# Designing a helical minibinder for SsgA

The target is a Nocardioides protein of the SsgA family, known for its role in sporulation and cell division in Streptomyces. Its site combines a surface of strands and loops with a helix near the C terminus, where leucines alternate with acidic groups.

Target sequence: MTSAVSVSHDVLLRCATPSGRRTTLAATLAYAELDPYAVRVVFHSPHDDVAWLVDRELLIAGLEVVAGDGDVRARPVAAGMIELRFRSPAGSLVALLPRTDLDVFLARTLDLVPLGEERIDADELLVALLASEAE

The starting binder has 88 residues and meets this site with two helices: DVEELKELAEEVKEKFEKKMKKKREEFRKAMEEFRASAKEGGEDGDKGFVELIFLFLLYGQLSSAFRVWFKQFEREMERREERERRRR

Predicted complex (target, then binder):
């Protein structure tokens, strides 16, 4: 029996690059009580999965308005879709997903950890991040 | 104690920024190789396009994680400082 409490939701992301090329990527939205500020967007590929961490509050705000100002932006768009824009110096990637998928997922995360009740051990976080940079 | 954590966080931030700069350069080189290969072969392979998307995603993963981590760390430090003010 697992001792970790988490929520996940599989979704198809309709992705596009600025060049206009399009593809659909399978992804999983994931959230764990132990990392309560973050949503993981796990992109599934033929090789390895890649996860982005996105501020949960950014996604919640993005259901209603344009939210974000750096590497990730979320906003509602036509046809009941949410647009996520991922940015880097090399370009951007836009992903569309149904609002209902994001809304249901976020509601489950809020049942697990309500806003304002997020708690995290900063010591453990720093140790984990130091370990990850050794890669 | 709070000062030790702040110092450690600054070290992590500096190493993370160096790692990001290195990853940015690696991604730039990969893009140049992809473009050269596409011109030589005269076609865009779905395999190469997907690989570029995941290289882009991998680079962005580091930046996104850093932003979330720092926000979480800053919130914890604020809580610890608030507790210390209330005690003394």
């Amino acid at each position: 029996m697992t001792s970790a409490v988490s929520v996940s939701h599989d979704v198809l992301l309709r992705c596009a690059t600025p060049s206009g090329r399009r593809t659909t990527l399978a992804a999983t939205l994931a959230y764990a009580e132990l990392d309560p500020y973050a949503v993981r967007v796990v992109f599934h590929s033929p090789h390895d999965d890649v996860a982005w961490l996105v501020d949960r509050e950014l996604l919640i705000a993005g259901l209603e308005v344009v939210a974000g100002d750096g590497d990730v932006r979320a906003r509602p768009v036509a046809a009941g879709m949410i647009e996520l824009r991922f940015r880097s110096p090399a370009g951007s990637l836009v992903a569309l997903l149904p609002r209902t998928d994001l809304d249901v997922f976020l509601a489950r995360t809020l049942d697990l950890v309500p806003l304002g009740e997020e708690r995290i051990d900063a010591d453990e976080l720093l140790v984990a991040l130091l370990a990850s940079e050794a890669e | 104690d709070v000062e030790e954590l702040k110092e450690l966080a600054e070290e992590v931030k500096e190493k993370f920024e160096k790692k990001m700069k290195k990853k940015r350069e690696e991604f730039r080189k990969a893009m140049e190789e992809f473009r050269a290969s596409a011109k030589e072969g005269g076609e865009d392979g779905d395999k190469g396009f997907v690989e570029l998307i995941f290289l882009f995603l991998l680079y962005g993963q580091l930046s996104s994680a850093f932003r979330v981590w720092f926000k979480q760390f800053e919130r914890e430090m604020e809580r610890r400082e608030e507790r210390e003010r209330r005690r003394r």

All structures and outcomes here are computed rather than measured, so every statement about binding is a prediction drawn from a modelled interface.

Binder helix 1 lies mainly against the target's C-terminal helix. Helix 2 crosses the strands around target F43, V50 and W52 before reaching that same helix. Each variant is made from the running best and compared with it.

## The C-terminal helix and surrounding loops

W69R replaces a helix 2 tryptophan that rests against target L125 and L129. The result is a predicted gain, and the variant becomes the running best. The arginine still touches L129 and forms a salt bridge with target D35, while binder F16 gains contact with target S132 and E133. Arginine probably suits this border because its aliphatic stem can meet a leucine while its tip reaches an acid.

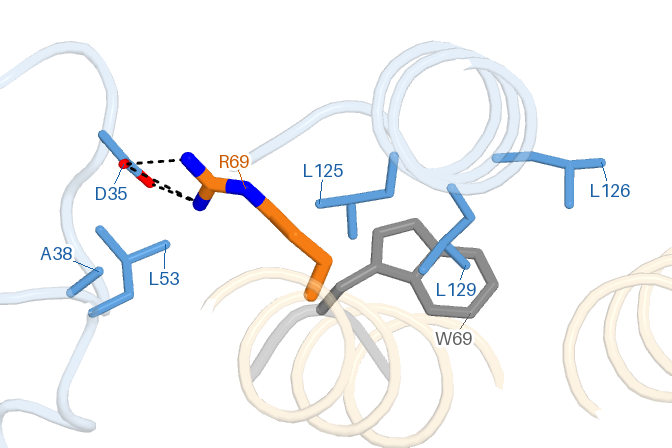
W69R, with the old side chain in gray, the new one in orange, and target residues including D35, L125 and L129 in blue. Here and below, any dashes link polar atoms that lie close in one sampled model; the discussion ignores those that don't recur across predictions.

In K19M/G45Y/R79E, the original K19 hydrogen-bonds to the backbone of target S132, E133 and E135, G45 grazes target R21, and R79 hydrogen-bonds to target Y37 and the E118 backbone. The modelled interaction gets much weaker. M19 touches E133 and Y45 meets R21, but E79 has no steady partner. Losing hydrogen bonds at two separate places is the likely cost.

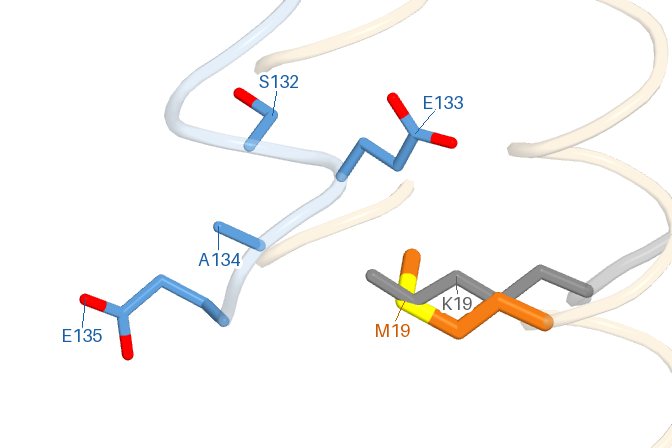
K19M beside target S132, E133, A134 and E135.

R24Q alters a helix 1 residue lying against target P89. The prediction is essentially unchanged, and the substitution is not kept. Glutamine also reaches P89, suggesting that this contact needs no positive charge.

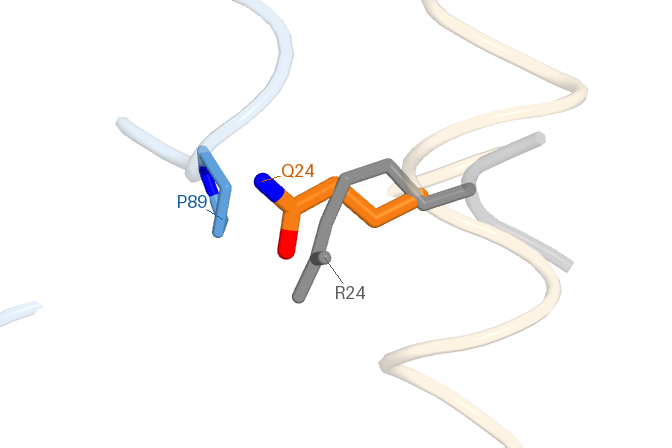
R24Q beside target P89.

L5R/F66M/R67G changes a leucine that skims target D123 and L126, a phenylalanine on target L129, and an arginine salt-bridged to target D71. The calculation disfavors it. R5 pairs with D123 and M66 contacts target L129 and S132, but G67 loses the D71 bridge. That loss, along with glycine's low helix propensity, may outweigh the additions.

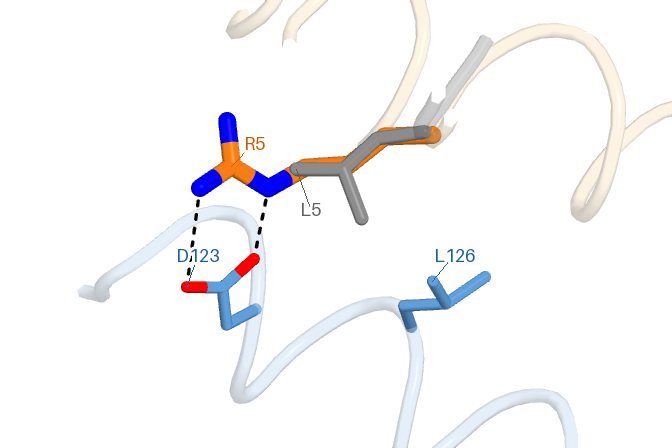
L5R with target D123 and L126.

V50L/F66W enlarges two side chains that touch target T23 and L129, respectively. This variant is inferior by the score. Both keep their partners, but binder F16 leaves target S132 and E133, and binder Y59 leaves target S88. The added bulk may shift the fit, although neither substitution can be singled out.

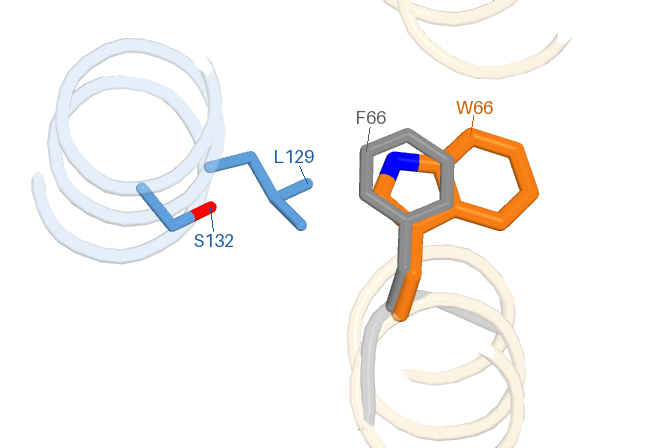
F66W with target L129 and S132.

R69A/K71Q/Q72T replaces the residues salt-bridged to target D35 and D55, together with a glutamine against target Y37 and L125. A predicted loss follows. A69 retains contact with target L129 and T72 adds target I120, but Q71 only brushes D55. Both salt bridges are gone, which suggests that this acidic stretch prefers positive partners.

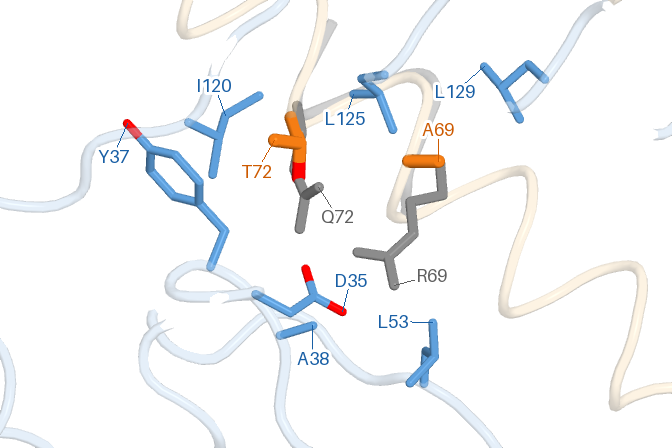
Q72T and R69A among target D35, Y37, I120, L125 and L129.

K19L/R80E removes the lysine that binds the backbone at the end of the target helix and an arginine only marginally touching target D121 and A122. The modelled interaction weakens. L19 touches target E133 without the hydrogen bonds, and E80 makes no steady contact. Exposed carbonyls at a helix end generally suit a positive donor, so the lysine is plausibly missed. An acid near D121 may also be unwelcome.

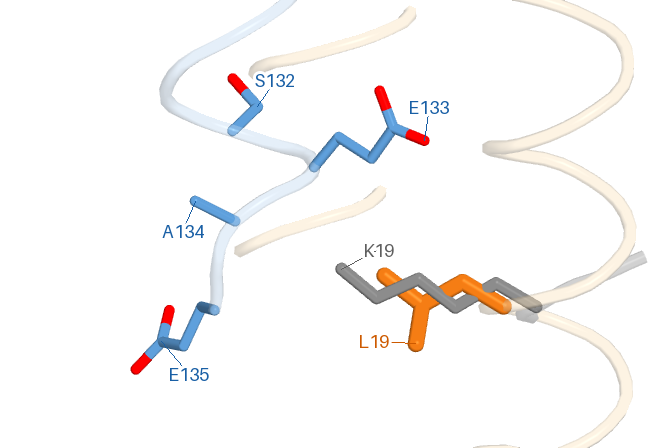
K19L beside target residues S132 through E135.

## Aromatic contacts along helix 2

F54M exchanges a ring that contacts target L25, F43, H44, S45 and V50. The calculation shows no clear preference, so F54 stays. Methionine keeps all of these partners except L25, suggesting that a long, flexible hydrophobic chain can stand in for the ring.

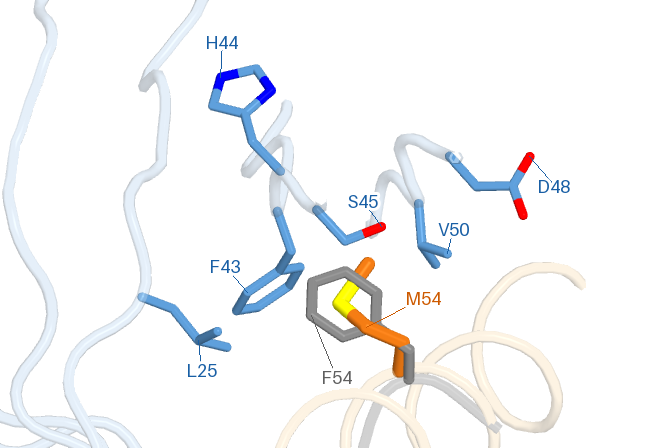
F54M among target L25, F43, H44, S45 and V50.

F73L trims a side chain lying on target L125, L126 and L129. The variant is about level with the running best and is set aside. Leucine still meets L126 and L129, so nonpolar character seems to matter more here than aromaticity.

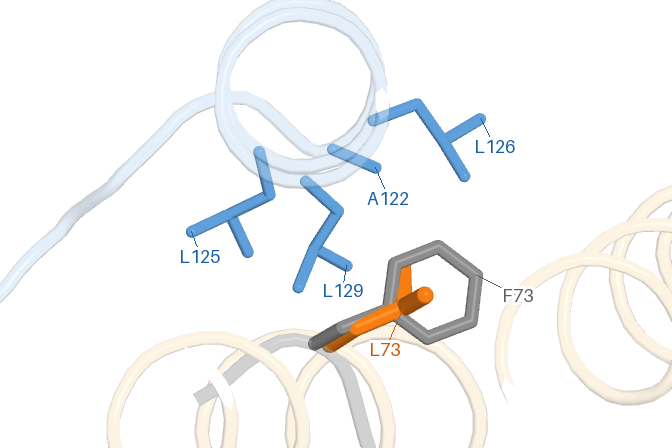
F73L facing target A122, L125, L126 and L129.

F27I/F49D replaces one phenylalanine on target A90 and another spread across target T17, R21, R22 and T23. The pair is disfavored by the calculation. I27 has no stable contact, while D49 hydrogen-bonds to target T17 and S19 but gives up the rest of the ring's footprint. The new polar bonds apparently do not repay the packing lost at the two positions.

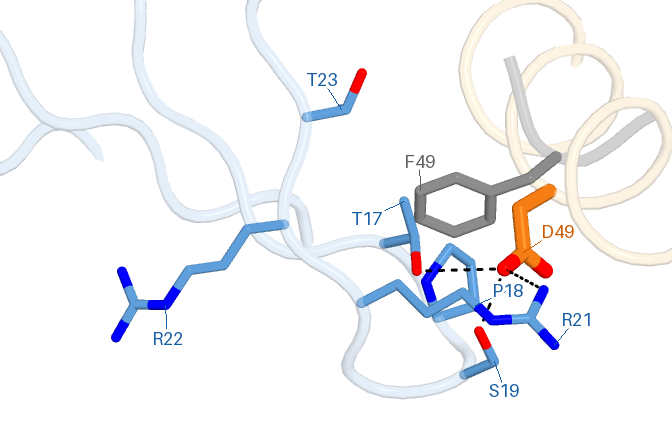
F49D near target T17, S19, R21, R22 and T23.

## The polar margins of the site

L5K/S64E changes the leucine loosely touching target D123 and L126, and a serine that contacts target W52 and hydrogen-bonds to the target L53 backbone. The modelled interaction gets stronger, and both substitutions enter the running best. K5 forms a salt bridge with D123 and lies against L126. E64 keeps W52, reaches target D71 and V72, and hydrogen-bonds to the D71 backbone. Its longer reach may compensate for bringing two acids close together, but the credit cannot be divided between the substitutions.

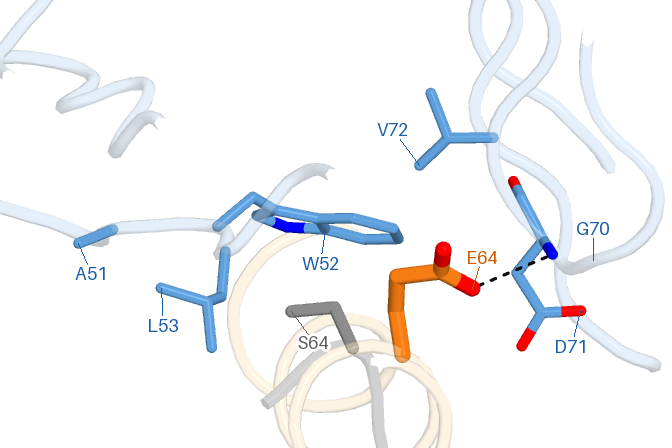
S64E with target W52, L53, D71 and V72.

F49W enlarges the ring covering target T17, R21, R22 and T23. The outcome is a predicted loss. Tryptophan holds T17 and T23 but loses both arginines, so phenylalanine's shape appears to match this surface better.

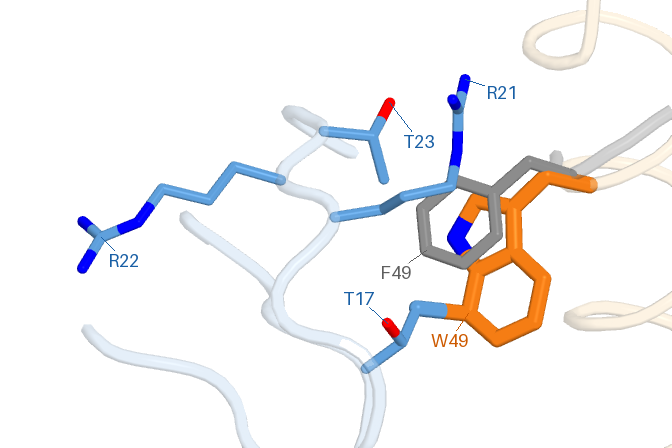
F49W against target T17, R21, R22 and T23.

K15R modifies a helix 1 lysine in contact with target E133. The prediction hardly moves, and K15 is retained. Arginine adds a salt bridge to E133, while binder K19 loses its hydrogen bond to target E135. These changes may cancel, or an exposed ion pair may simply contribute little.

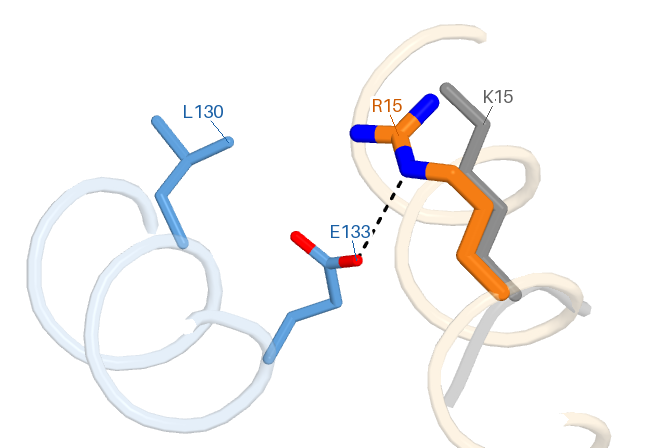
K15R with target L130 and E133.

## The central strands and adjoining loops

F54V/F66Y/R67I alters the ring on the target F43 and V50 patch, a second ring on target L129 and S132, and the arginine that touches target G70 and pairs with target D71. The predicted loss is large. The binder can no longer be placed reliably, so new contacts cannot explain it. Valine may be too short for a patch that methionine could cover, and isoleucine cannot form the salt bridge.

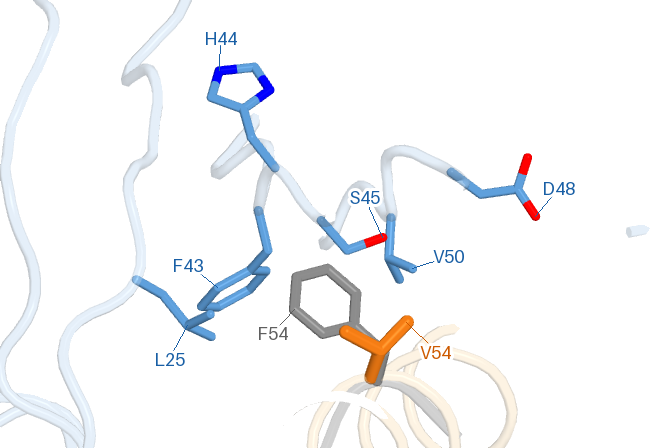
The F54V position with target L25, F43, H44, S45 and V50.

K23D/L58M/E64D changes two residues that graze target E135 and V50, respectively, and shortens the glutamate spanning target W52, D71 and V72. By the score, it is inferior. D23 has no steady partner, M58 meets V50, and D64 bonds to the target L53 backbone instead of that of D71. Binder K19 also loses its bonds to target S132 and E133. Aspartate may keep the repulsion from D71 without glutamate's compensating reach, though D23 could also disturb the acidic end of the target.

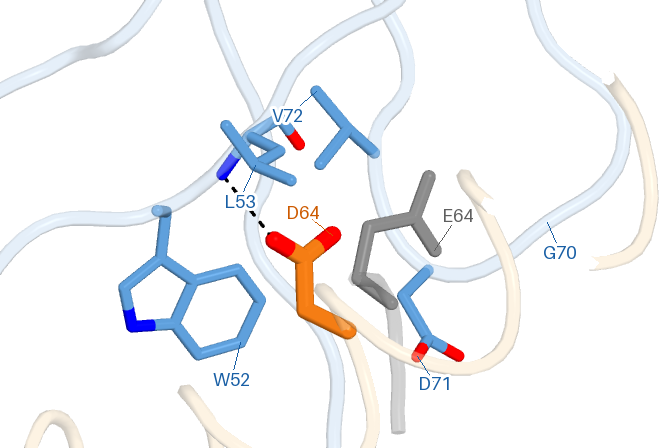
E64D with target W52, L53, D71 and V72.

G60L/Q61M/R67D replaces a glycine just within reach of target W52, a glutamine resting on that ring, and the arginine paired with target D71. The calculation strongly disfavors the variant and yields no trustworthy arrangement of the complex. Any explanation is tentative: leucine may not fit where glycine lets the helix approach, and D67 would put another acid near D71.

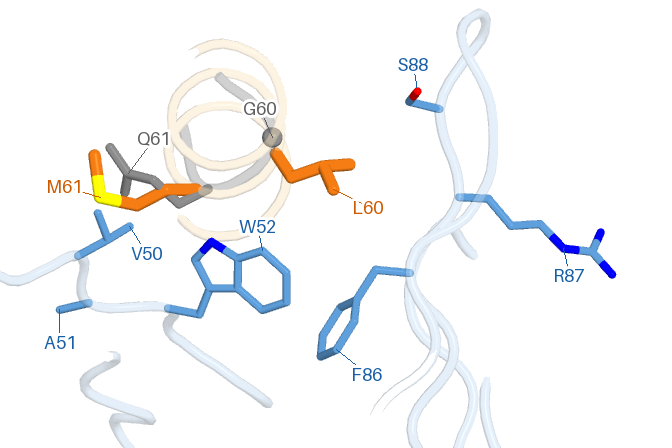
The Q61M and G60L positions near target V50, A51, W52 and F86.

L57W enlarges a leucine that sits among target F43, V50, W52 and L93 and hydrogen-bonds through its backbone to W52. The modelled interaction becomes far weaker. Tryptophan keeps the hydrogen bond and reaches target F86, but no longer nestles against W52. Binder F27 and E64 also lose packing contacts with target A90 and D71, respectively. The indole is probably too bulky for this pocket.

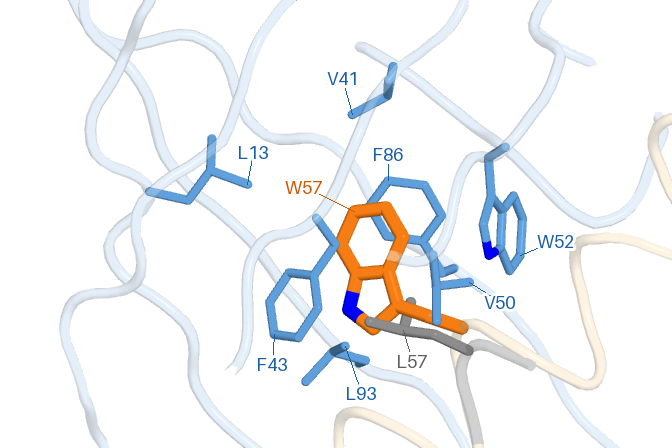
L57W among target F43, V50, W52, F86 and L93.

V50I/F54M/F56M changes a valine lightly touching target T23 and L25, the ring on the target F43 patch, and a ring spanning target F86 to S88 and G91 to L93. This variant is superior by the score and becomes the running best. I50 settles against L25, and M54 contacts target F43, S45, D49 and V50. M56 lies along target A90 to L93 and makes a backbone hydrogen bond to S88. Because F54M alone was neutral in an earlier design, the gain may come from the other substitutions or from the combination, with I50 covering the L25 that M54 leaves.

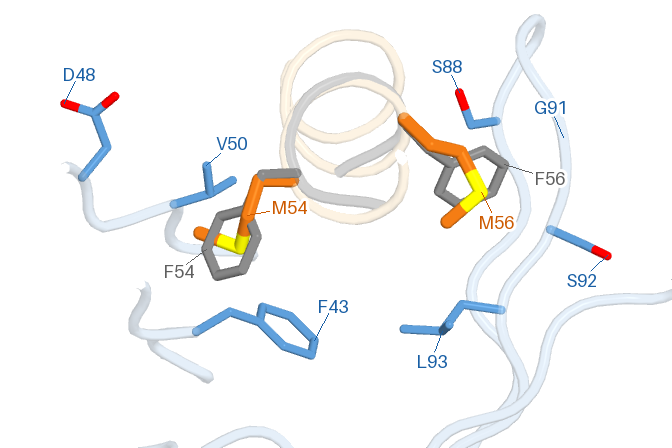
F56M and F54M with target F43, V50, S88, G91, S92 and L93.

K15R/Q61A/R67K alters the lysine on target E133, the glutamine on target W52, and an arginine that now touches target G70 and holds target D69 by a salt bridge and a bond to its backbone. The result is a predicted loss. R15 pairs with E133, A61 still touches W52, and K67 switches to target D71, with which binder E64 loses its hydrogen bond. Since K15R alone was neutral earlier, the changes at 61 and 67 are the likelier causes.

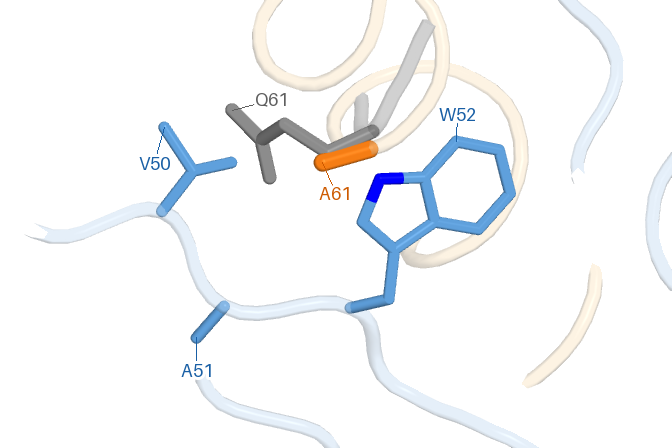
Q61A beside target V50, A51 and W52.

## The whole interface

The overall best design carries L5K/V50I/F54M/F56M/S64E/W69R. Its interface is confidently modelled and represents a large predicted gain over the start.

Final sequence: DVEEKKELAEEVKEKFEKKMKKKREEFRKAMEEFRASAKEGGEDGDKGFIELIMLMLLYGQLSEAFRVRFKQFEREMERREERERRRR

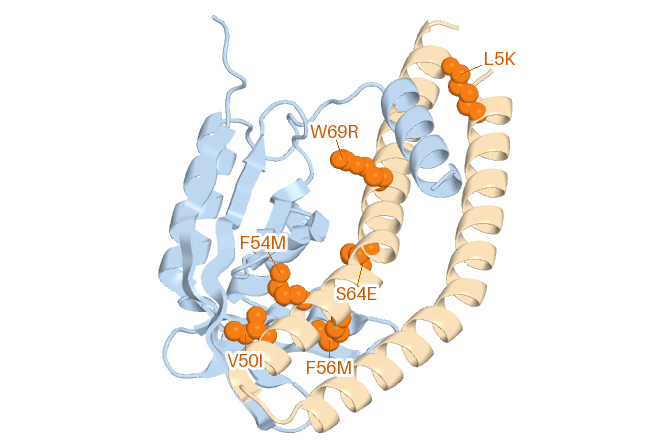
The final complex, with the target in pale blue, the binder in pale orange, and side chains that differ from the start as orange spheres.

On the target's strands, the predictions favor hydrophobic side chains of carefully matched size. Binder L57 and F49 are the clearest cases, since tryptophan is disfavored at both, strongly so at 57. Position 54 accepts phenylalanine or methionine, and I50, M54 and M56 are favored as a set. Against the target's helical leucines, binder position 73 accepts phenylalanine or leucine.

Around this core, the predictions favor long, charged side chains. Binder R69, facing target D35, has direct support from a single substitution. Combined substitutions support binder K5 near target D123, R67 near target D69 and D71, and K71 near target D55, along with binder K19, E64 and R79 as hydrogen-bond partners for the target backbone. The calculations argue against overfilling the central pocket, trading these polar anchors for short or nonpolar residues, and reversing the positive charges that face the acidic rim.